The target is a DUF4304 domain-containing protein from Burkholderiales, possibly represented here by a single domain.

Target sequence: MAIQIGDDVHEIFKKIAPTLRSLGFRGTGQNFRKSDNDFAFVINLQVSRSGENFFVNLGAQPTFIPAEGNAELGKLKEYECILRKRVGKDWSFHMSEEAIASLIAEISSAQASFFGDVQTMRQALAVEPPEELLRRFSSGTTQARATLHLARGAVKLGYLNVAKQLVEYGLLIAGDAATLLRADLEAVRNAS

Starting sequence of the 63-residue, three-helix minibinder: PLTKKVNELRVELTLAPASNAPQEEPDSLKEELIKLYEKGEIPNKSLLEEIFGEAEQIIKENQ

Predicted structure:
């Protein structure tokens, strides 16, 4: 019977959850979400496939850009978000209280920085050159795929010149073997 | 177009090596994708290689 082992595995998540809720996220397990009209944010506590450690994953999804997967905001998973970031490395289920406090502080700092930057995306698409947009908004993906996401956002917001610049750069850097990505970039180019 | 399951695995593959996490998780995701290719859910080997290539590029650009 693994009841005691299962309880031990999840105790750290119960210690992390109150802080996530105090930051405005809602959740009762491994996925914590908050959203506004422009963005959905996810904090995910991922048990490794071996079960020996866990990861802390951040996902940010602009509501005006298609997600990588299912776009249901209430069930959005961090890996469906176009922008993703892992907090630290892997984390032991057997951390001391002091290490747990340090992890919680690191999560708080990372989510504030990462989601705070993402929240400026609408203004950035209006005024910043493509190379700065790609530097700021490509975490967890490639520069080439980020051009697709940002171009889609730019088209949606009516910044057609920015969208064209992003698509042309994406087609320049994507490589000939990236046939699926290039087709998506071509589709944005043809629609703009 | 790729199935929903294939797209989920493709996206998950990009997260597994983004930190100093053990490489076992990327190998396990690759094995699942190979099985989907063997079942015909990925129609040819070049598309499988394209998925793996993008995942490798994400690692390089985010390390």

The target site combines arginines (Arg49, Arg84, Arg86 and Arg145) with acidic Glu68, aromatic Tyr79 and the segments Gly140–Gln143 and Ala177–Leu181. Every structure and effect on binding here comes from computation rather than experiment. Each variant is compared with the parent sequence, meaning the best design so far, and all substitutions are in the binder.

Q: What do A16E in helix 1 and E50I in helix 3 do together?

A: Predicted affinity decreases sharply, and the variant cannot be placed reliably on the target. Binder Ala16 only grazes target Arg86, whereas Glu50 hydrogen-bonds to target Thr179 and the backbone of Thr179 and Leu180. An isoleucine side chain cannot make those bonds, a plausible cause, although the substitutions are not tested separately.

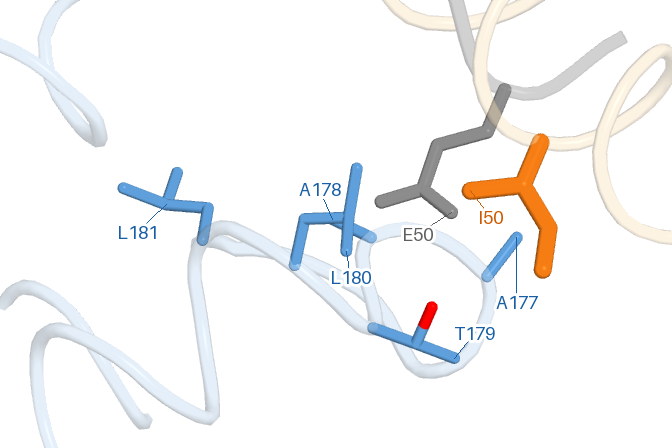
E50I is overlaid on the parent pose near target Ala177–Leu181, with the old side chain gray, the new one orange and target residues blue. In every panel, a dashed line is a polar contact in that particular model; the text follows the consensus of the predictions, so the two can differ.

Q: How does N62I, at the end of helix 3, fare?

A: It underperforms badly in silico, with no dependable binding arrangement. Binder Asn62 hydrogen-bonds to the backbone of target Gly140 and Thr141. Isoleucine lacks the necessary amide, which may matter in the starting pose.

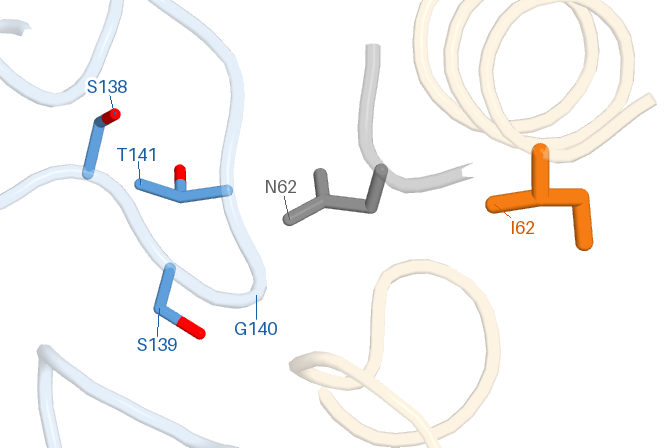
N62I is overlaid on the parent pose beside target Ser138, Ser139, Gly140 and Thr141.

Q: What follows from L15F and P17G, both in helix 1?

A: Predicted affinity increases greatly, and this variant becomes the parent sequence. Binder Leu15 lies against target Arg84, while Phe15 meets Arg86 in a shifted pose. An aromatic ring suits arginine's flat guanidinium group. Neither Pro17 nor Gly17 keeps a target contact, but removing proline could let the backbone adjust, so either substitution may contribute.

Binder Asn7 gains a hydrogen bond to the backbone of target Glu68, Glu12 a salt bridge to target Arg86, and Pro22 contact with target Phe55. The hydrogen bonds of binder Asn62 disappear, so this pose apparently does without them.

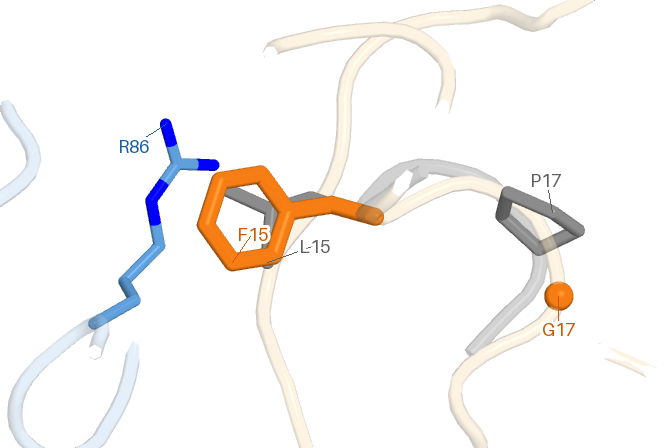
L15F and P17G appear with target Arg86, the old binder overlaid on the new pose.

Q: What happens with E50K and E54D in helix 3?

A: The variant falls far below the parent sequence in silico and has no trustworthy pose. Binder Glu50 hydrogen-bonds to the backbone of target Leu180 and Leu181, near the start of a helix, where negative charge is generally favorable. Binder Glu54 forms a salt bridge with target Arg145. Reversing the first charge and shortening the second side chain could disrupt both attachments.

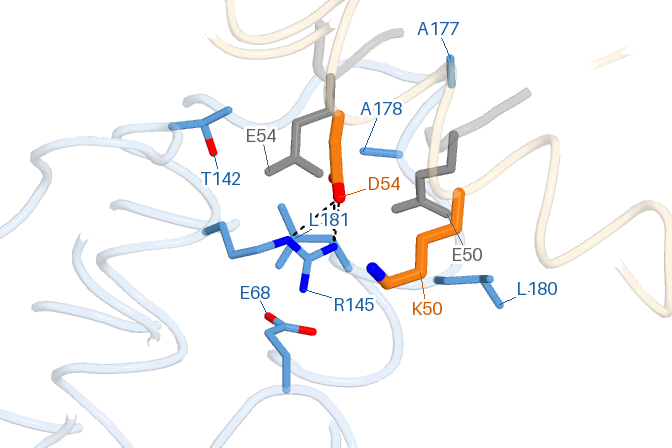
E50K and E54D are shown with target residues including Thr142, Arg145, Leu180 and Leu181.

Q: What if E54D is paired with E8W in helix 1?

A: Predicted affinity decreases. Binder Trp8 keeps the contact Glu8 makes with target Tyr79 and also reaches Arg49. Binder Asp54, however, loses both the packing against target Thr142 and Arg145 and the Arg145 salt bridge. Aspartate seems too short, though tryptophan or changes elsewhere, including binder Leu47 leaving target Leu180, may share the blame.

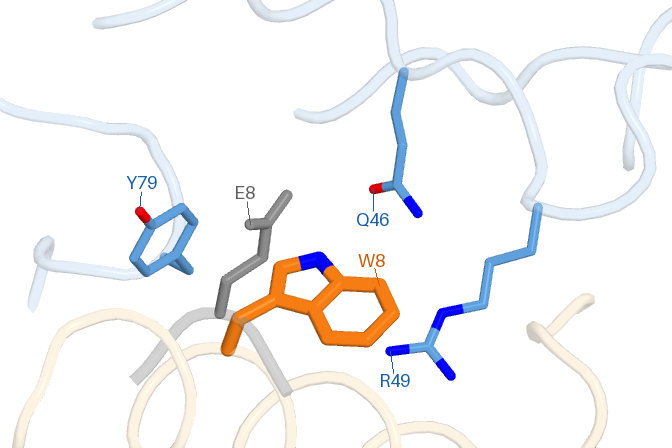
E8W is shown with target Gln46, Arg49 and Tyr79.

Q: How do P1F, at the N-terminus, and K4F, in helix 1, affect the design?

A: There is a large decrease in predicted affinity, and no convincing pose emerges. Binder Pro1 merely brushes target Asn70, but Lys4 forms a salt bridge with target Glu80. Phenylalanine cannot replace that charge pairing, and exposed aromatic rings at either position might add a cost.

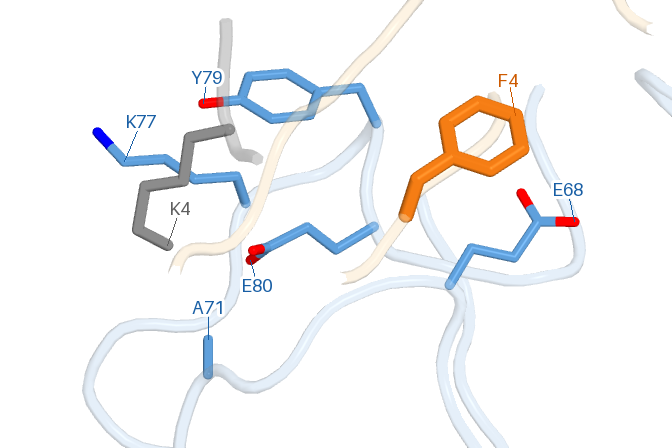
K4F is overlaid on the parent pose near target residues including Lys77, Tyr79 and Glu80.

Q: What about K4N together with E32W in helix 2?

A: This variant also underperforms severely in silico, leaving its placement uncertain. Binder Lys4 pairs with target Glu80, and binder Glu32 with target Arg49. Neutral replacements cannot form these salt bridges, a possible explanation, but neither position is ever changed alone.

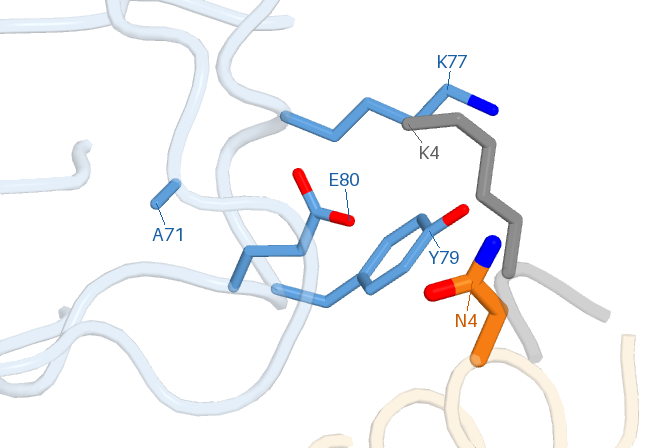
K4N is shown with target Ala71, Lys77, Tyr79 and Glu80.

Q: What is the effect of E12K in helix 1 with P22S in the following loop?

A: The variant outperforms the parent sequence in silico, and both substitutions carry forward. Binder Glu12 hydrogen-bonds to target Gln46 and pairs with Arg86, whereas Lys12 rests against target Tyr79. Binder Pro22 contacts target Phe55, Arg86, Lys89 and Asp90, while Ser22 has no lasting partner.

These local losses do not explain the improvement. The pose shifts again, bringing binder Leu2 onto target Leu180 and binder Val11 onto target Glu68, so the benefit may lie in the overall fit.

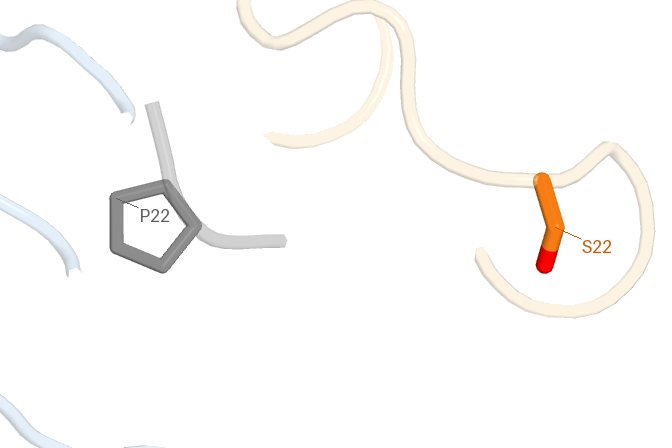
P22S is shown with the old binder overlaid on the new pose and no target residue near enough to draw.

Q: What does I58A do in helix 3?

A: Predicted affinity increases, and Ala58 joins the parent sequence. Binder Ile58 presses against target Gly140, Thr141 and Thr142, while alanine only skims the threonines. Less bulk may let the binder settle better elsewhere. Binder Glu8 regains target Tyr79 and binder Phe15 trades Tyr79 for Arg86, although hydrogen bonds to target Arg84 are lost.

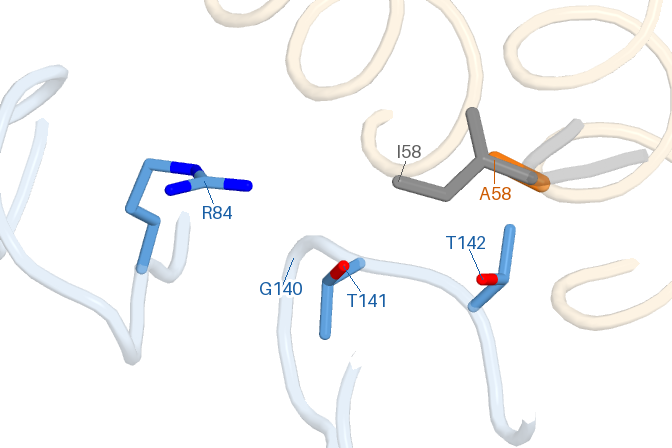
I58A is shown with target Arg84, Gly140, Thr141 and Thr142.

Q: How does F15M in helix 1 compare?

A: It underperforms in silico. Binder Phe15 now spans target Asn57, Arg84, Lys85 and Arg86, but Met15 reaches only Arg84. This isolated substitution suggests that a broad, rigid ring covers these target strands better than a flexible hydrophobic chain.

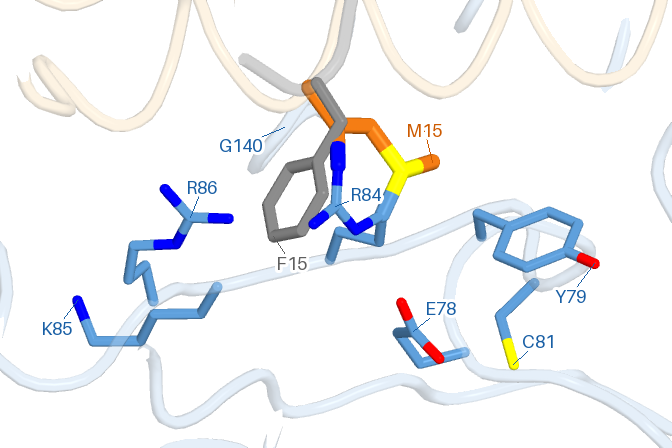
F15M is shown with target residues including Tyr79, Arg84, Lys85 and Arg86.

Q: What comes of combining V11S and F15R in helix 1?

A: Predicted affinity decreases. Binder Val11 nestles among target Glu68, Tyr79 and Arg84. Serine keeps only the Glu68 packing, while hydrogen-bonding to Arg84 and the Tyr79 backbone. Binder Arg15 retains target Arg84 and gains a salt bridge with Glu78, but loses the ring's other packing and puts positive charge near Arg86. The new polar contacts apparently fail to offset lost packing and possible repulsion, though each substitution's share is unknown.

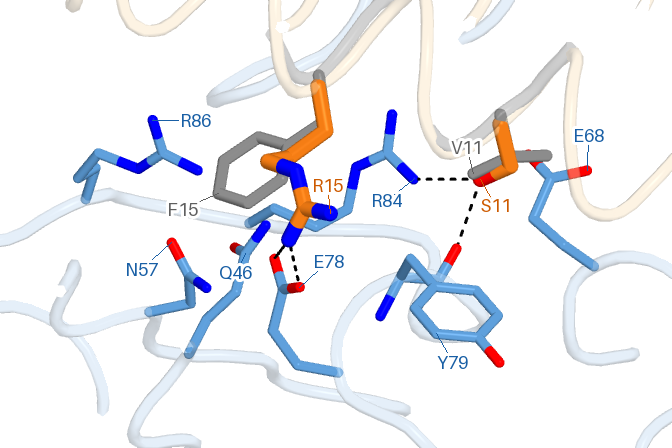
F15R and V11S are shown with target residues including Glu68, Glu78, Tyr79, Arg84 and Arg86.

Q: What do K12R in helix 1 and E61D in helix 3 change?

A: Predicted affinity stays about the same, and the parent sequence is retained. Binder Arg12 lies against target Tyr79 as lysine does. Binder Asp61, like glutamate, contacts target Thr142 and Gln143 and hydrogen-bonds to the Gln143 backbone. Preserved charges and contacts probably explain the tie. Binder Asn62 recovers its bonds to the target backbone without evident net benefit.

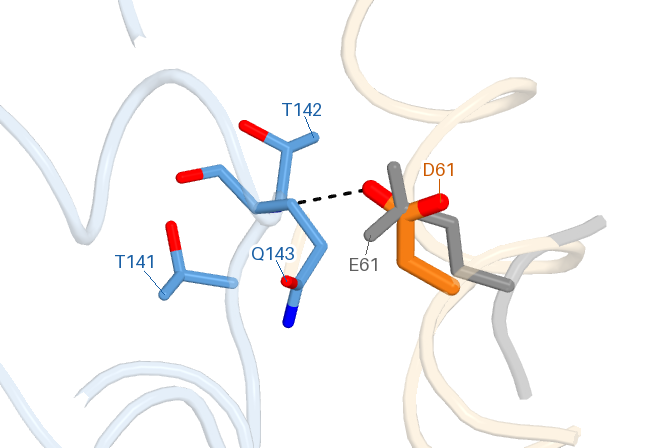
E61D is shown with target Thr141, Thr142 and Gln143.

Q: Where does L47Y in helix 3 rank?

A: It comes out roughly level in silico and is not adopted. Both leucine and tyrosine sit against target Leu180, suggesting that either supplies enough nonpolar surface. Binder Glu50 adds contacts with target Leu180 and Leu181, to no clear advantage.

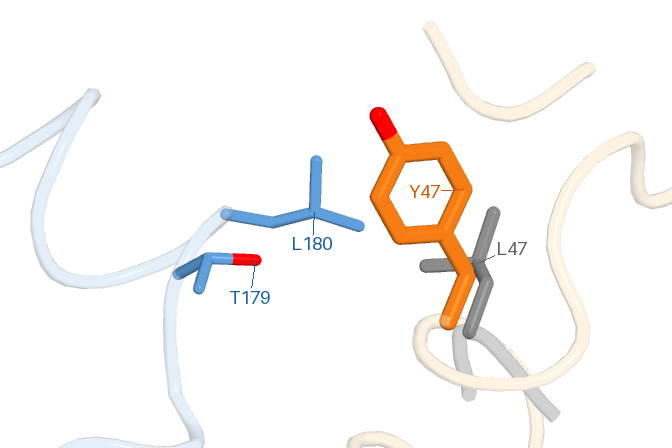
L47Y is shown with target Thr179 and Leu180.

Q: How does the design respond to V11L in helix 1 and E31Y in helix 2?

A: Predicted affinity is essentially unchanged, so neither is kept. Binder Leu11 preserves valine's packing against target Glu68 and Tyr79, while a hydrogen bond from its backbone replaces the packing against Arg84. Binder Glu31 hardly reaches target Arg49, and Tyr31 holds no contact. A conservative hydrophobic swap and a peripheral change seem tolerated together.

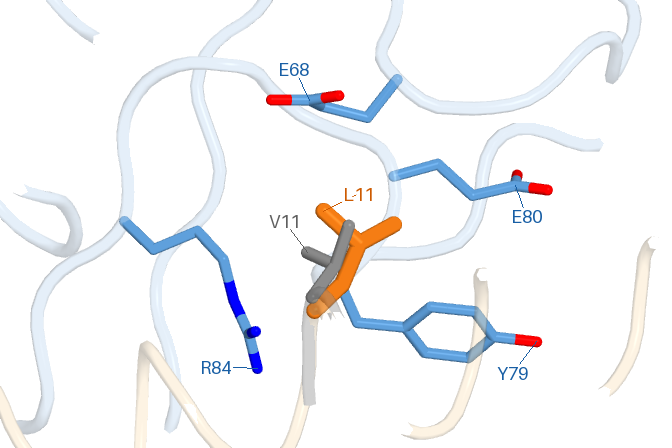
V11L is shown with target Glu68, Tyr79, Glu80 and Arg84.

Q: What results from E24L in helix 2?

A: Predicted affinity decreases steeply, with no reliable pose, and the parent sequence stands. Binder Glu24 has only glancing contact with target Arg49 and Ser50, so direct contacts do not explain the size of the loss. Its negative charge may complement the arginine-rich surface from a distance.

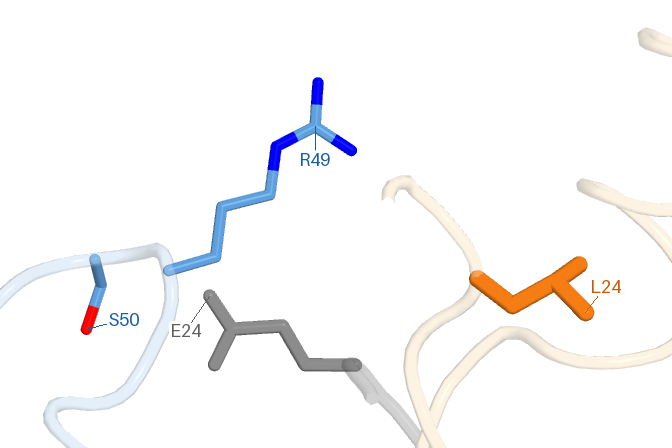
E24L is overlaid on the parent pose beside target Arg49 and Ser50.

The best design overall carries E12K, L15F, P17G, P22S and I58A. It far outperforms the starting design in silico, and its interface is predicted with confidence.

Final sequence: PLTKKVNELRVKLTFAGASNASQEEPDSLKEELIKLYEKGEIPNKSLLEEIFGEAEQAIKENQ

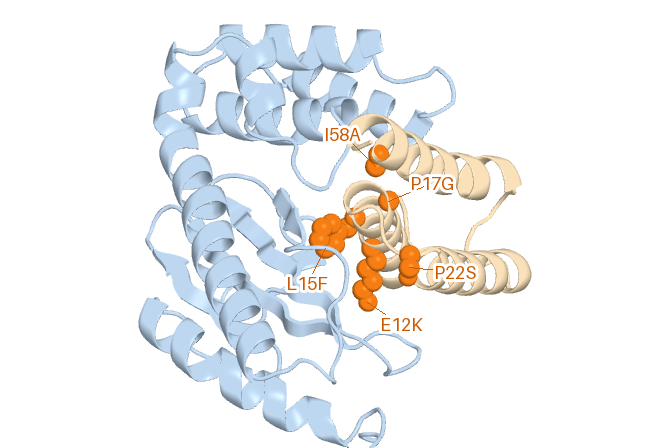
The final complex shows the target in pale blue and the binder in pale orange, with side chains that differ from the start as orange spheres.

The predictions favor a binder that combines close packing from helix 1 with well-placed acidic groups. On helix 1, they favor phenylalanine at position 15 over target Asn57 and Arg84–Arg86, and valine or leucine at 11 against target Glu68 and Tyr79. Lysine or arginine at 12 also fits against Tyr79, while binder Arg10 pairs with Glu68 in the model. On helix 2, binder Glu25 pairs with target Arg86, though neither of these pairings is tested directly.

On helix 3, the favored residues are glutamate at 50 for the target backbone around Thr179 and Leu180, and glutamate at 54 to reach target Arg145, both inferred from paired substitutions. Small alanine is preferred to isoleucine at 58, beside target Thr141 and Thr142. Position 47 accepts leucine or tyrosine against target Leu180, and position 61 accepts either acidic residue at target Gln143.

The predictions argue against giving up the ring at 15, removing the acid at 50 or shortening it at 54. They also counsel caution in placing hydrophobic residues at polar binder positions such as 4, 24, 32 and, in the starting pose, 62, even where the modelled contact looks slight.